# Designing a minibinder against a bulb-type lectin domain

The target is a bulb-type lectin domain-containing protein from Teleostei.

Target sequence: MSLNFLSKNDELRKGDYLMSNNKQWKAIFQDDGNFVIYGWKPVWASDTYRSDAVRLVMQEDCNLVMYNKDEHPRWHTNTHVNGDFRSRLQLTDDGKLLVFKEGEELWSSANSTGMK

Starting binder sequence: MIKITLESYEEGWDFYELYSMSPVKEELEKIEIDEKNGKAYLEVPSSLKDDMLKVINEALAENEDDEEYFAFLQRLKKQVESQ

Computed backbone of the complex, before any changes:
Amino acid sequence: MSLNFLSKNDELRKGDYLMSNNKQWKAIFQDDGNFVIYGWKPVWASDTYRSDAVRLVMQEDCNLVMYNKDEHPRWHTNTHVNGDFRSRLQLTDDGKLLVFKEGEELWSSANSTGMK
Amino acid sequence: MIKITLESYEEGWDFYELYSMSPVKEELEKIEIDEKNGKAYLEVPSSLKDDMLKVINEALAENEDDEEYFAFLQRLKKQVESQ
């Protein structure tokens, strides 16, 4: 059973996913490079299909970033904060991805698809 | 029409992946969702029955060690075969 969150400096690799606690939502970093939330149908995407990104990292600076094999960023939530924090990416039971800084919500998939 | 029941969101994701390269995927746009019971329903043209069974049988042969997925495939096969 997959977790519904990433902690500070955890990452998803292609094919890895988060599953909501109620098991109604899956957020998967797909082999095609897209990061997609599925309910019964896709409901949100980062729109990064065909990118060369290979890992998606919940960074200690609270930015969620996709990197390619050469460590070049390809997508991010634009939530960088100077410092080292207990950051968290969470897939909620209502099908949202949230980025937290020390428990404070900085970003939601409900109002953003991120930035390339 | 072949009537398909998906008994959980996980079965929905498994069905989607199973038929992602098949004309059957087009019928997922017509899915009827029973949110209260966590189930979904769709109908697939009977003309696709043989294609559906071929895909199921290939997946059964390749996934004998995945107990839950294998059980889903067996239930789906029975449902398709009976129609």

All structures and binding effects here are computational predictions, not experimental measurements.

Step 1. What does p.Ile33Pro do in the binder's second strand? Prediction: Predicted affinity rises. Both isoleucine and proline lie against target Trp40, so the contacts alone do not explain the gain, though proline's rigid ring may suit the flat indole. This design becomes the baseline.

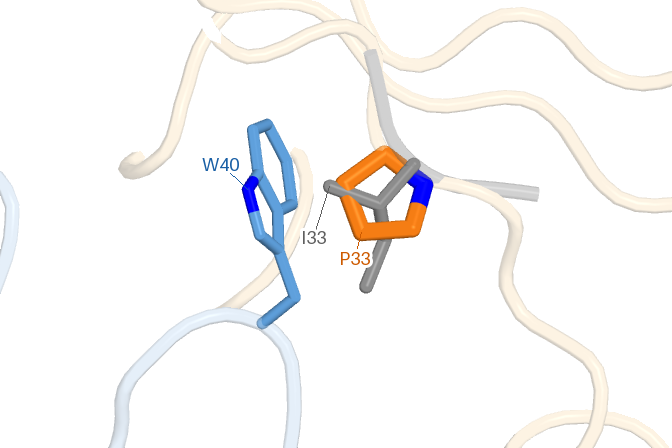
Binder p.Ile33Pro beside target Trp40, with the old side chain gray, the new one orange and the target blue. Only one of the repeated predictions is pictured each time, with dashes for its possible hydrogen bonds; some don't hold up in repeat predictions, and the text doesn't count them.

Step 2. How do p.Trp13Asn, p.Glu29Tyr and p.Gly38Ser fare together? Prediction: The variant is predicted to bind much worse. In the baseline, Trp13 on the binder's first helix rests against target Met19, Gln24, Trp25 and Lys26 and hydrogen-bonds to the Gly39 backbone. The variant cannot be placed reliably on the target. Losing the large ring is a plausible cause, since the other two positions made only glancing contact.

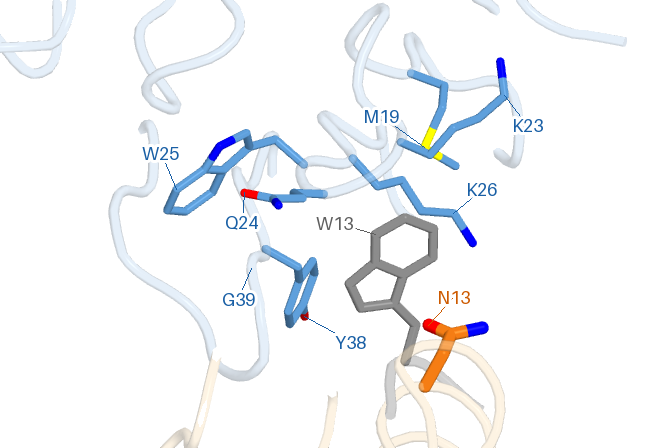
Binder p.Trp13Asn among target Met19, Gln24, Trp25 and Lys26.

Step 3. What follows from p.Tyr9Leu, p.Glu29His and p.Ala40Met? Prediction: Predicted affinity falls steeply, and no dependable complex emerges. Tyr9, on the binder's first helix, contacts target Gln24 and Trp40, making a hydrogen bond to the latter that a leucine side chain cannot. Binder Ala40, in the third strand, also meets target Trp40, where methionine might be too bulky.

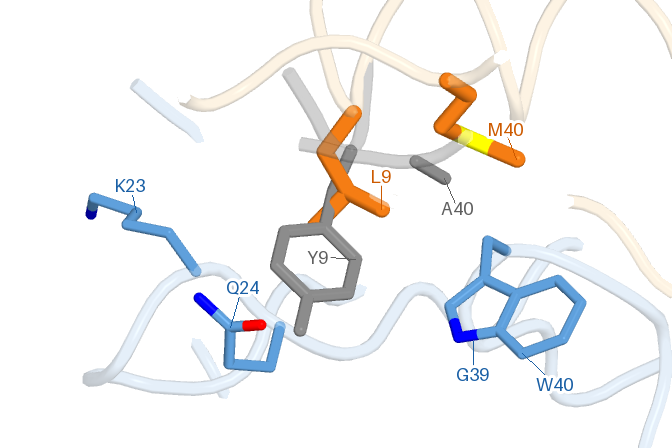
Binder p.Tyr9Leu and p.Ala40Met near target Gln24 and Trp40.

Step 4. What if p.Tyr9Leu comes with p.Pro33Tyr and p.Lys39Met? Prediction: This design is far inferior by the score, and its binding position is uncertain. All three original residues border target Trp40, binder Lys39 only marginally. Disturbing the surroundings of that ring may be costly, but no single replacement can be blamed.

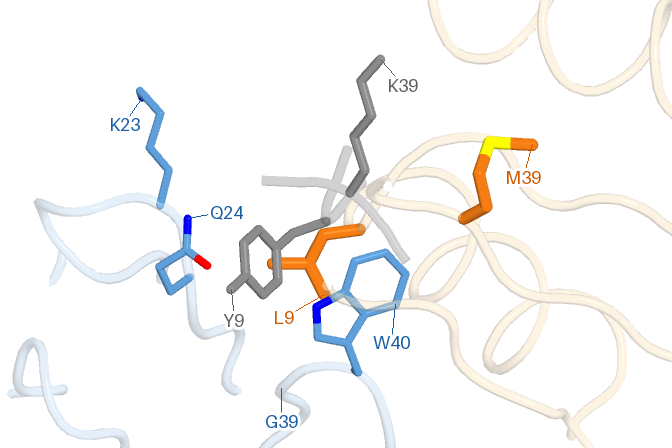
Binder p.Tyr9Leu and p.Lys39Met near target Gln24 and Trp40.

Step 5. How does the binder respond to p.Ser8Tyr, p.Tyr9Asn and p.Trp13Glu? Prediction: The set is predicted to destabilize the complex greatly, leaving no trustworthy arrangement. Two aromatic contact residues become smaller and polar. A new ring at binder loop position 8, where serine only brushed target Trp40, apparently cannot compensate.

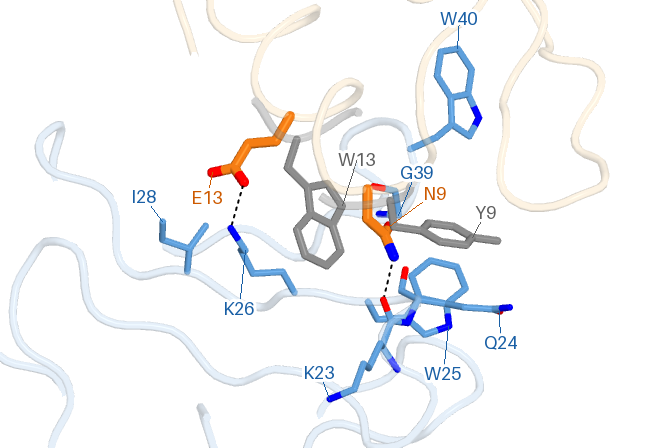
Binder p.Trp13Glu and p.Tyr9Asn with target Gln24, Trp25, Lys26 and Trp40.

Step 6. What does p.Trp13Ser do alone? Prediction: Predicted affinity falls sharply, and the binder has no reliable placement. This step isolates binder position 13. Serine is probably too small to cover target Met19, Gln24, Trp25 and Lys26 as tryptophan does.

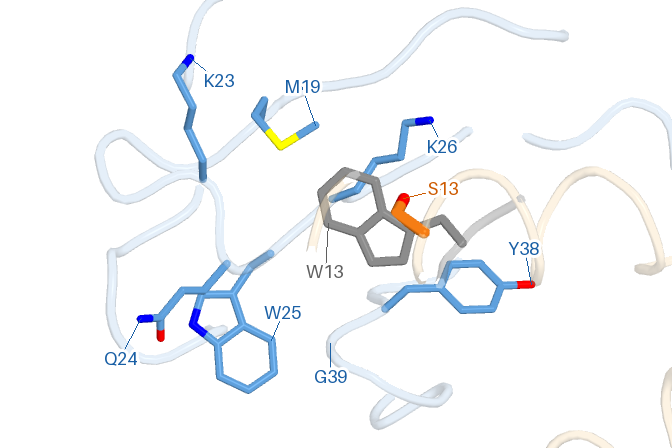
Binder p.Trp13Ser among target Met19, Gln24, Trp25 and Lys26.

Step 7. What comes of p.Tyr9Met with p.Trp13Val? Prediction: The design is predicted to bind worse. Its new contacts cannot be assigned with confidence. Both new side chains are hydrophobic, which suggests that greasiness alone cannot replace the rings lying against target Gln24, Trp25 and Trp40.

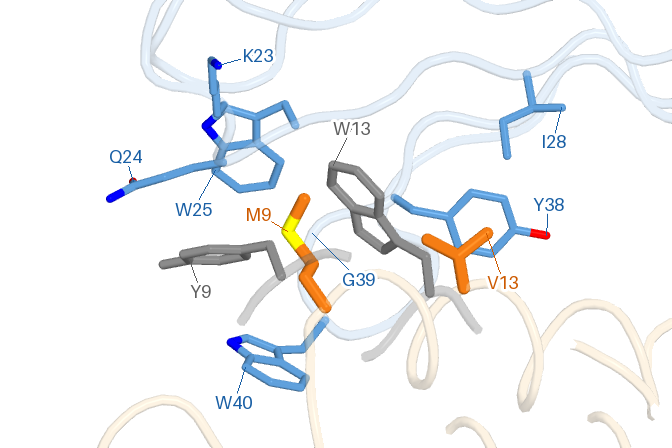
Binder p.Trp13Val and p.Tyr9Met with target Gln24, Trp25 and Trp40.

Step 8. What is the effect of p.Ser20His in a binder loop? Prediction: It is inferior by the score. Neither serine nor histidine keeps a steady contact with the target. Elsewhere, binder Ile31 loses its packing against target Trp40, so the cost may be indirect.

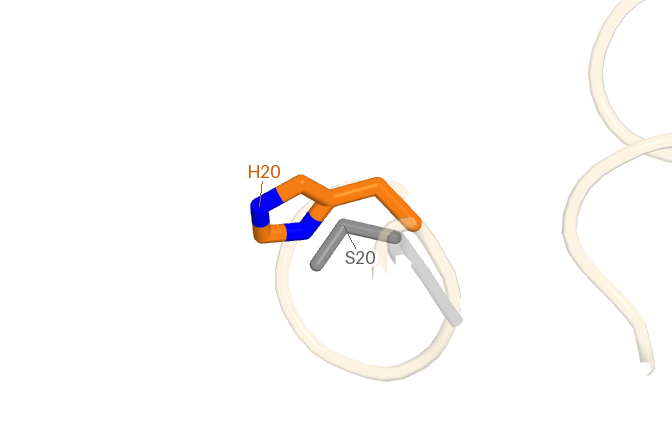
Binder p.Ser20His, with no target residue close enough to draw.

Step 9. How does p.Gly12Tyr fare in the first helix? Prediction: The replacement is predicted to destabilize the complex severely. Glycine only grazes target Trp40, and with tyrosine no credible binding position is found. A large ring probably obstructs the helix's close approach. The baseline is still the step 1 design.

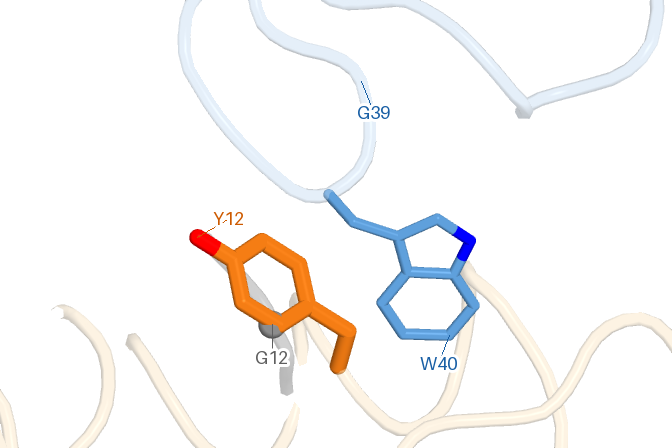
Binder p.Gly12Tyr beside target Gly39 and Trp40.

Step 10. What comes of p.Tyr9Lys with p.Trp13Phe? Prediction: Predicted affinity rises sharply. Binder Lys9 gives up tyrosine's hydrogen bond to target Trp40 but bonds to the side chain and backbone of target Gln24, while lying along Gln24, Gly39 and Trp40. Binder Phe13 loses the hydrogen bond to target Gly39, keeps tryptophan's packing partners and adds packing against target Tyr38 and Gly39. Target Trp40 exchanges binder Ile31 and Pro33 for Leu6 and Tyr16. A compact ring and a flexible hydrogen-bond donor may seat the helix better, though their contributions cannot be separated. Both join the baseline.

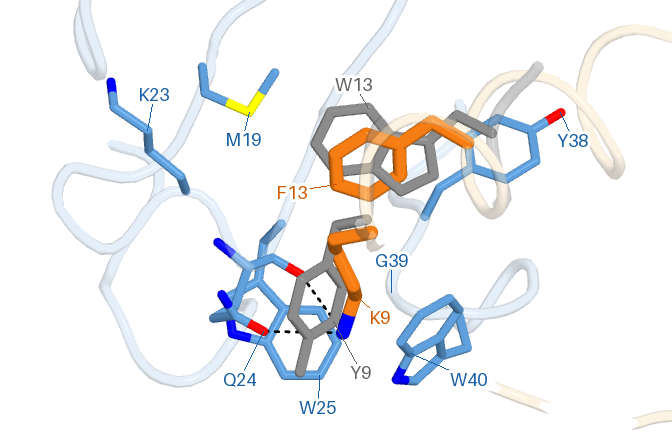
Binder p.Trp13Phe and p.Tyr9Lys with target Met19, Gln24, Tyr38 and Trp40.

Step 11. What do p.Glu29Gln and p.Glu32Leu do together? Prediction: The variant is predicted to bind much worse. In the binder's second helix, Gln29 preserves the backbone hydrogen bond to target Lys41 and the contact with Pro42. In the second strand, Leu32 loses glutamate's salt bridge to target Lys41, and binder Leu6 also leaves target Trp40. The lost charge pair is a plausible but unisolated cause.

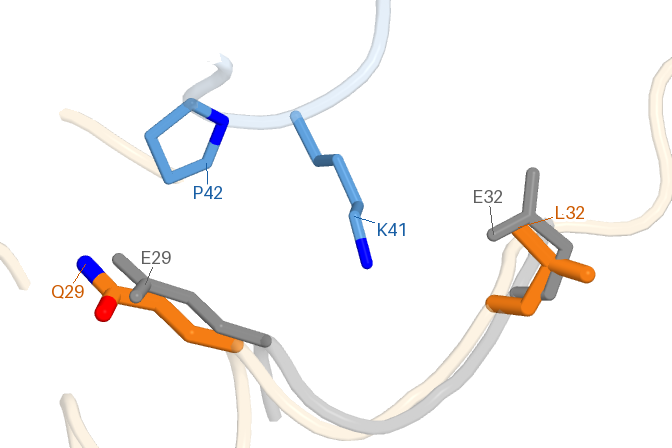
Binder p.Glu29Gln and p.Glu32Leu near target Lys41 and Pro42.

Step 12. What does p.Ser20His do on the present baseline? Prediction: Predicted affinity falls. Serine only skims target Gln30 and Tyr38, whereas histidine settles against target Gln30 and Asp32. The added contact does not explain the decline, and serine stays.

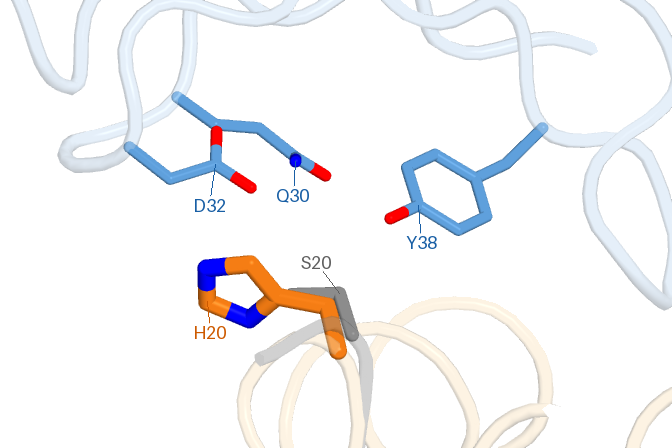
Binder p.Ser20His near target Gln30, Asp32 and Tyr38.

Step 13. What if p.Ser20His accompanies p.Tyr16Ile and p.Glu29His? Prediction: The combination is superior by the score. On the binder's first helix, Ile16 keeps target Tyr38 but gives up Trp40, Lys41 and Pro42. Binder His20 meets target Gln30, and binder His29 retains target Pro42 without the backbone bond to Lys41. Among other shifts, binder Met21 gains target Gln30 and Asp31, and binder Ile31 returns to target Trp40. Since His20 alone was unfavorable, its effect may depend on its neighbors, or the other replacements may outweigh it. All three enter the baseline.

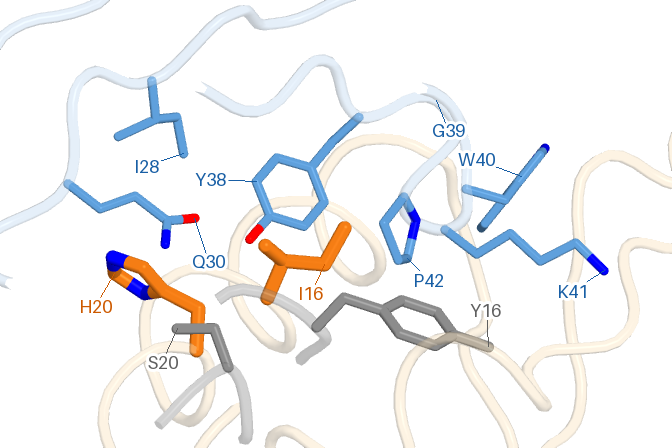
Binder p.Tyr16Ile and p.Ser20His with target Gln30, Tyr38, Trp40 and Pro42.

Step 14. How do p.Lys9Leu, p.Met21Arg and p.Leu28Tyr fare? Prediction: They are predicted to destabilize the complex strongly. Binder Leu9 still touches target Gln24 and Trp40 but loses the hydrogen bond to the Gln24 backbone. In the binder loop, Arg21 forms a salt bridge with target Asp31 while abandoning Gln30 and Asp32, and second-helix Tyr28 reaches target Pro42. The lost hydrogen bond and loop packing may outweigh these additions.

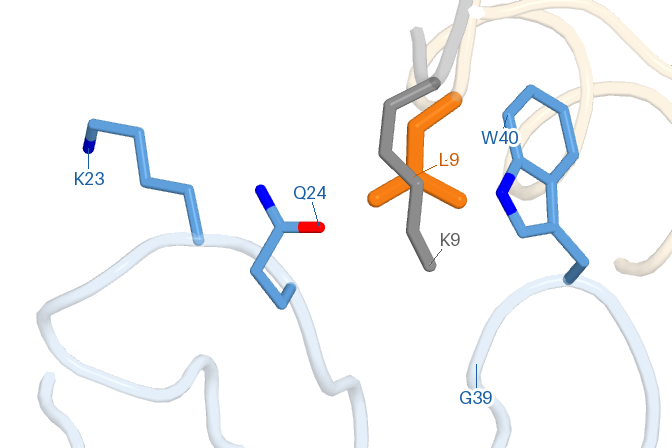
Binder p.Lys9Leu beside target Gln24 and Trp40.

Step 15. What does p.Gly38Ile do in the third strand? Prediction: Predicted affinity is essentially unchanged. Isoleucine, like glycine, hardly reaches target Trp40. Contacts appear elsewhere, including a restored salt bridge from binder Glu32 to target Lys41, but bring no clear benefit. The baseline keeps glycine.

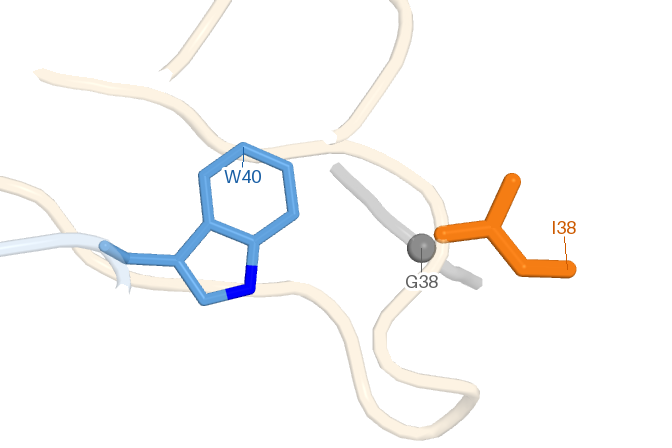
Binder p.Gly38Ile beside target Trp40.

Step 16. What follows from p.Ile16Gly, p.Leu28Ala and p.Ala40Leu? Prediction: The design is predicted to bind far worse, with no dependable placement. Glycine removes the side chain that meets target Tyr38 and may loosen the helix. Alanine trims a peripheral residue, while leucine could crowd target Trp40. These effects are not separated.

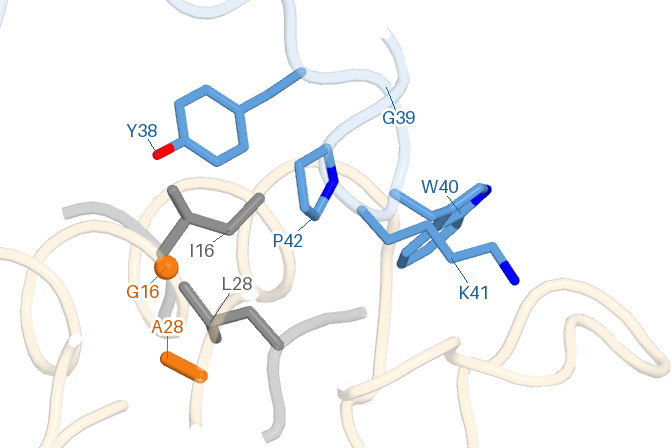
Binder p.Ile16Gly and p.Leu28Ala, overlaid on the baseline's pose, near target Tyr38, Lys41 and Pro42.

The best design is that of step 13, which is predicted to bind far better than the start. It carries p.Tyr9Lys, p.Trp13Phe, p.Tyr16Ile, p.Ser20His, p.Glu29His and p.Ile33Pro.

Final binder sequence: MIKITLESKEEGFDFIELYHMSPVKEELHKIEPDEKNGKAYLEVPSSLKDDMLKVINEALAENEDDEEYFAFLQRLKKQVESQ

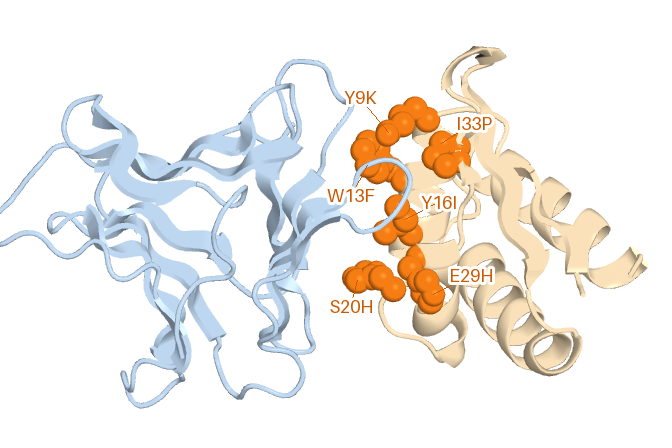
The final complex, with the target pale blue, the binder pale orange and side chains that differ from the start as orange spheres.

The predictions favor an aromatic ring at binder position 13, covering target Met19, Gln24, Trp25, Lys26 and Tyr38. The best pairing tried is Phe13 with Lys9, whose long side chain lies against target Trp40 and hydrogen-bonds to the Gln24 backbone. Binder Ile31, Pro33 and Ala40 give target Trp40 nonpolar surroundings, and binder Glu35 adds a hydrogen bond.

The favored design also places Ile16 on target Tyr38, acidic Glu17 against target Lys26, His20 and Met21 on target Gln30, and His29 on target Pro42. The predictions argue against serine at binder position 13, a bulky ring at 12, and His20 on its own. Less certainly, because they were tried only in combinations, they disfavor other nonaromatic residues at 13, leucine at 9, larger side chains at 40 and removing the charge at 32.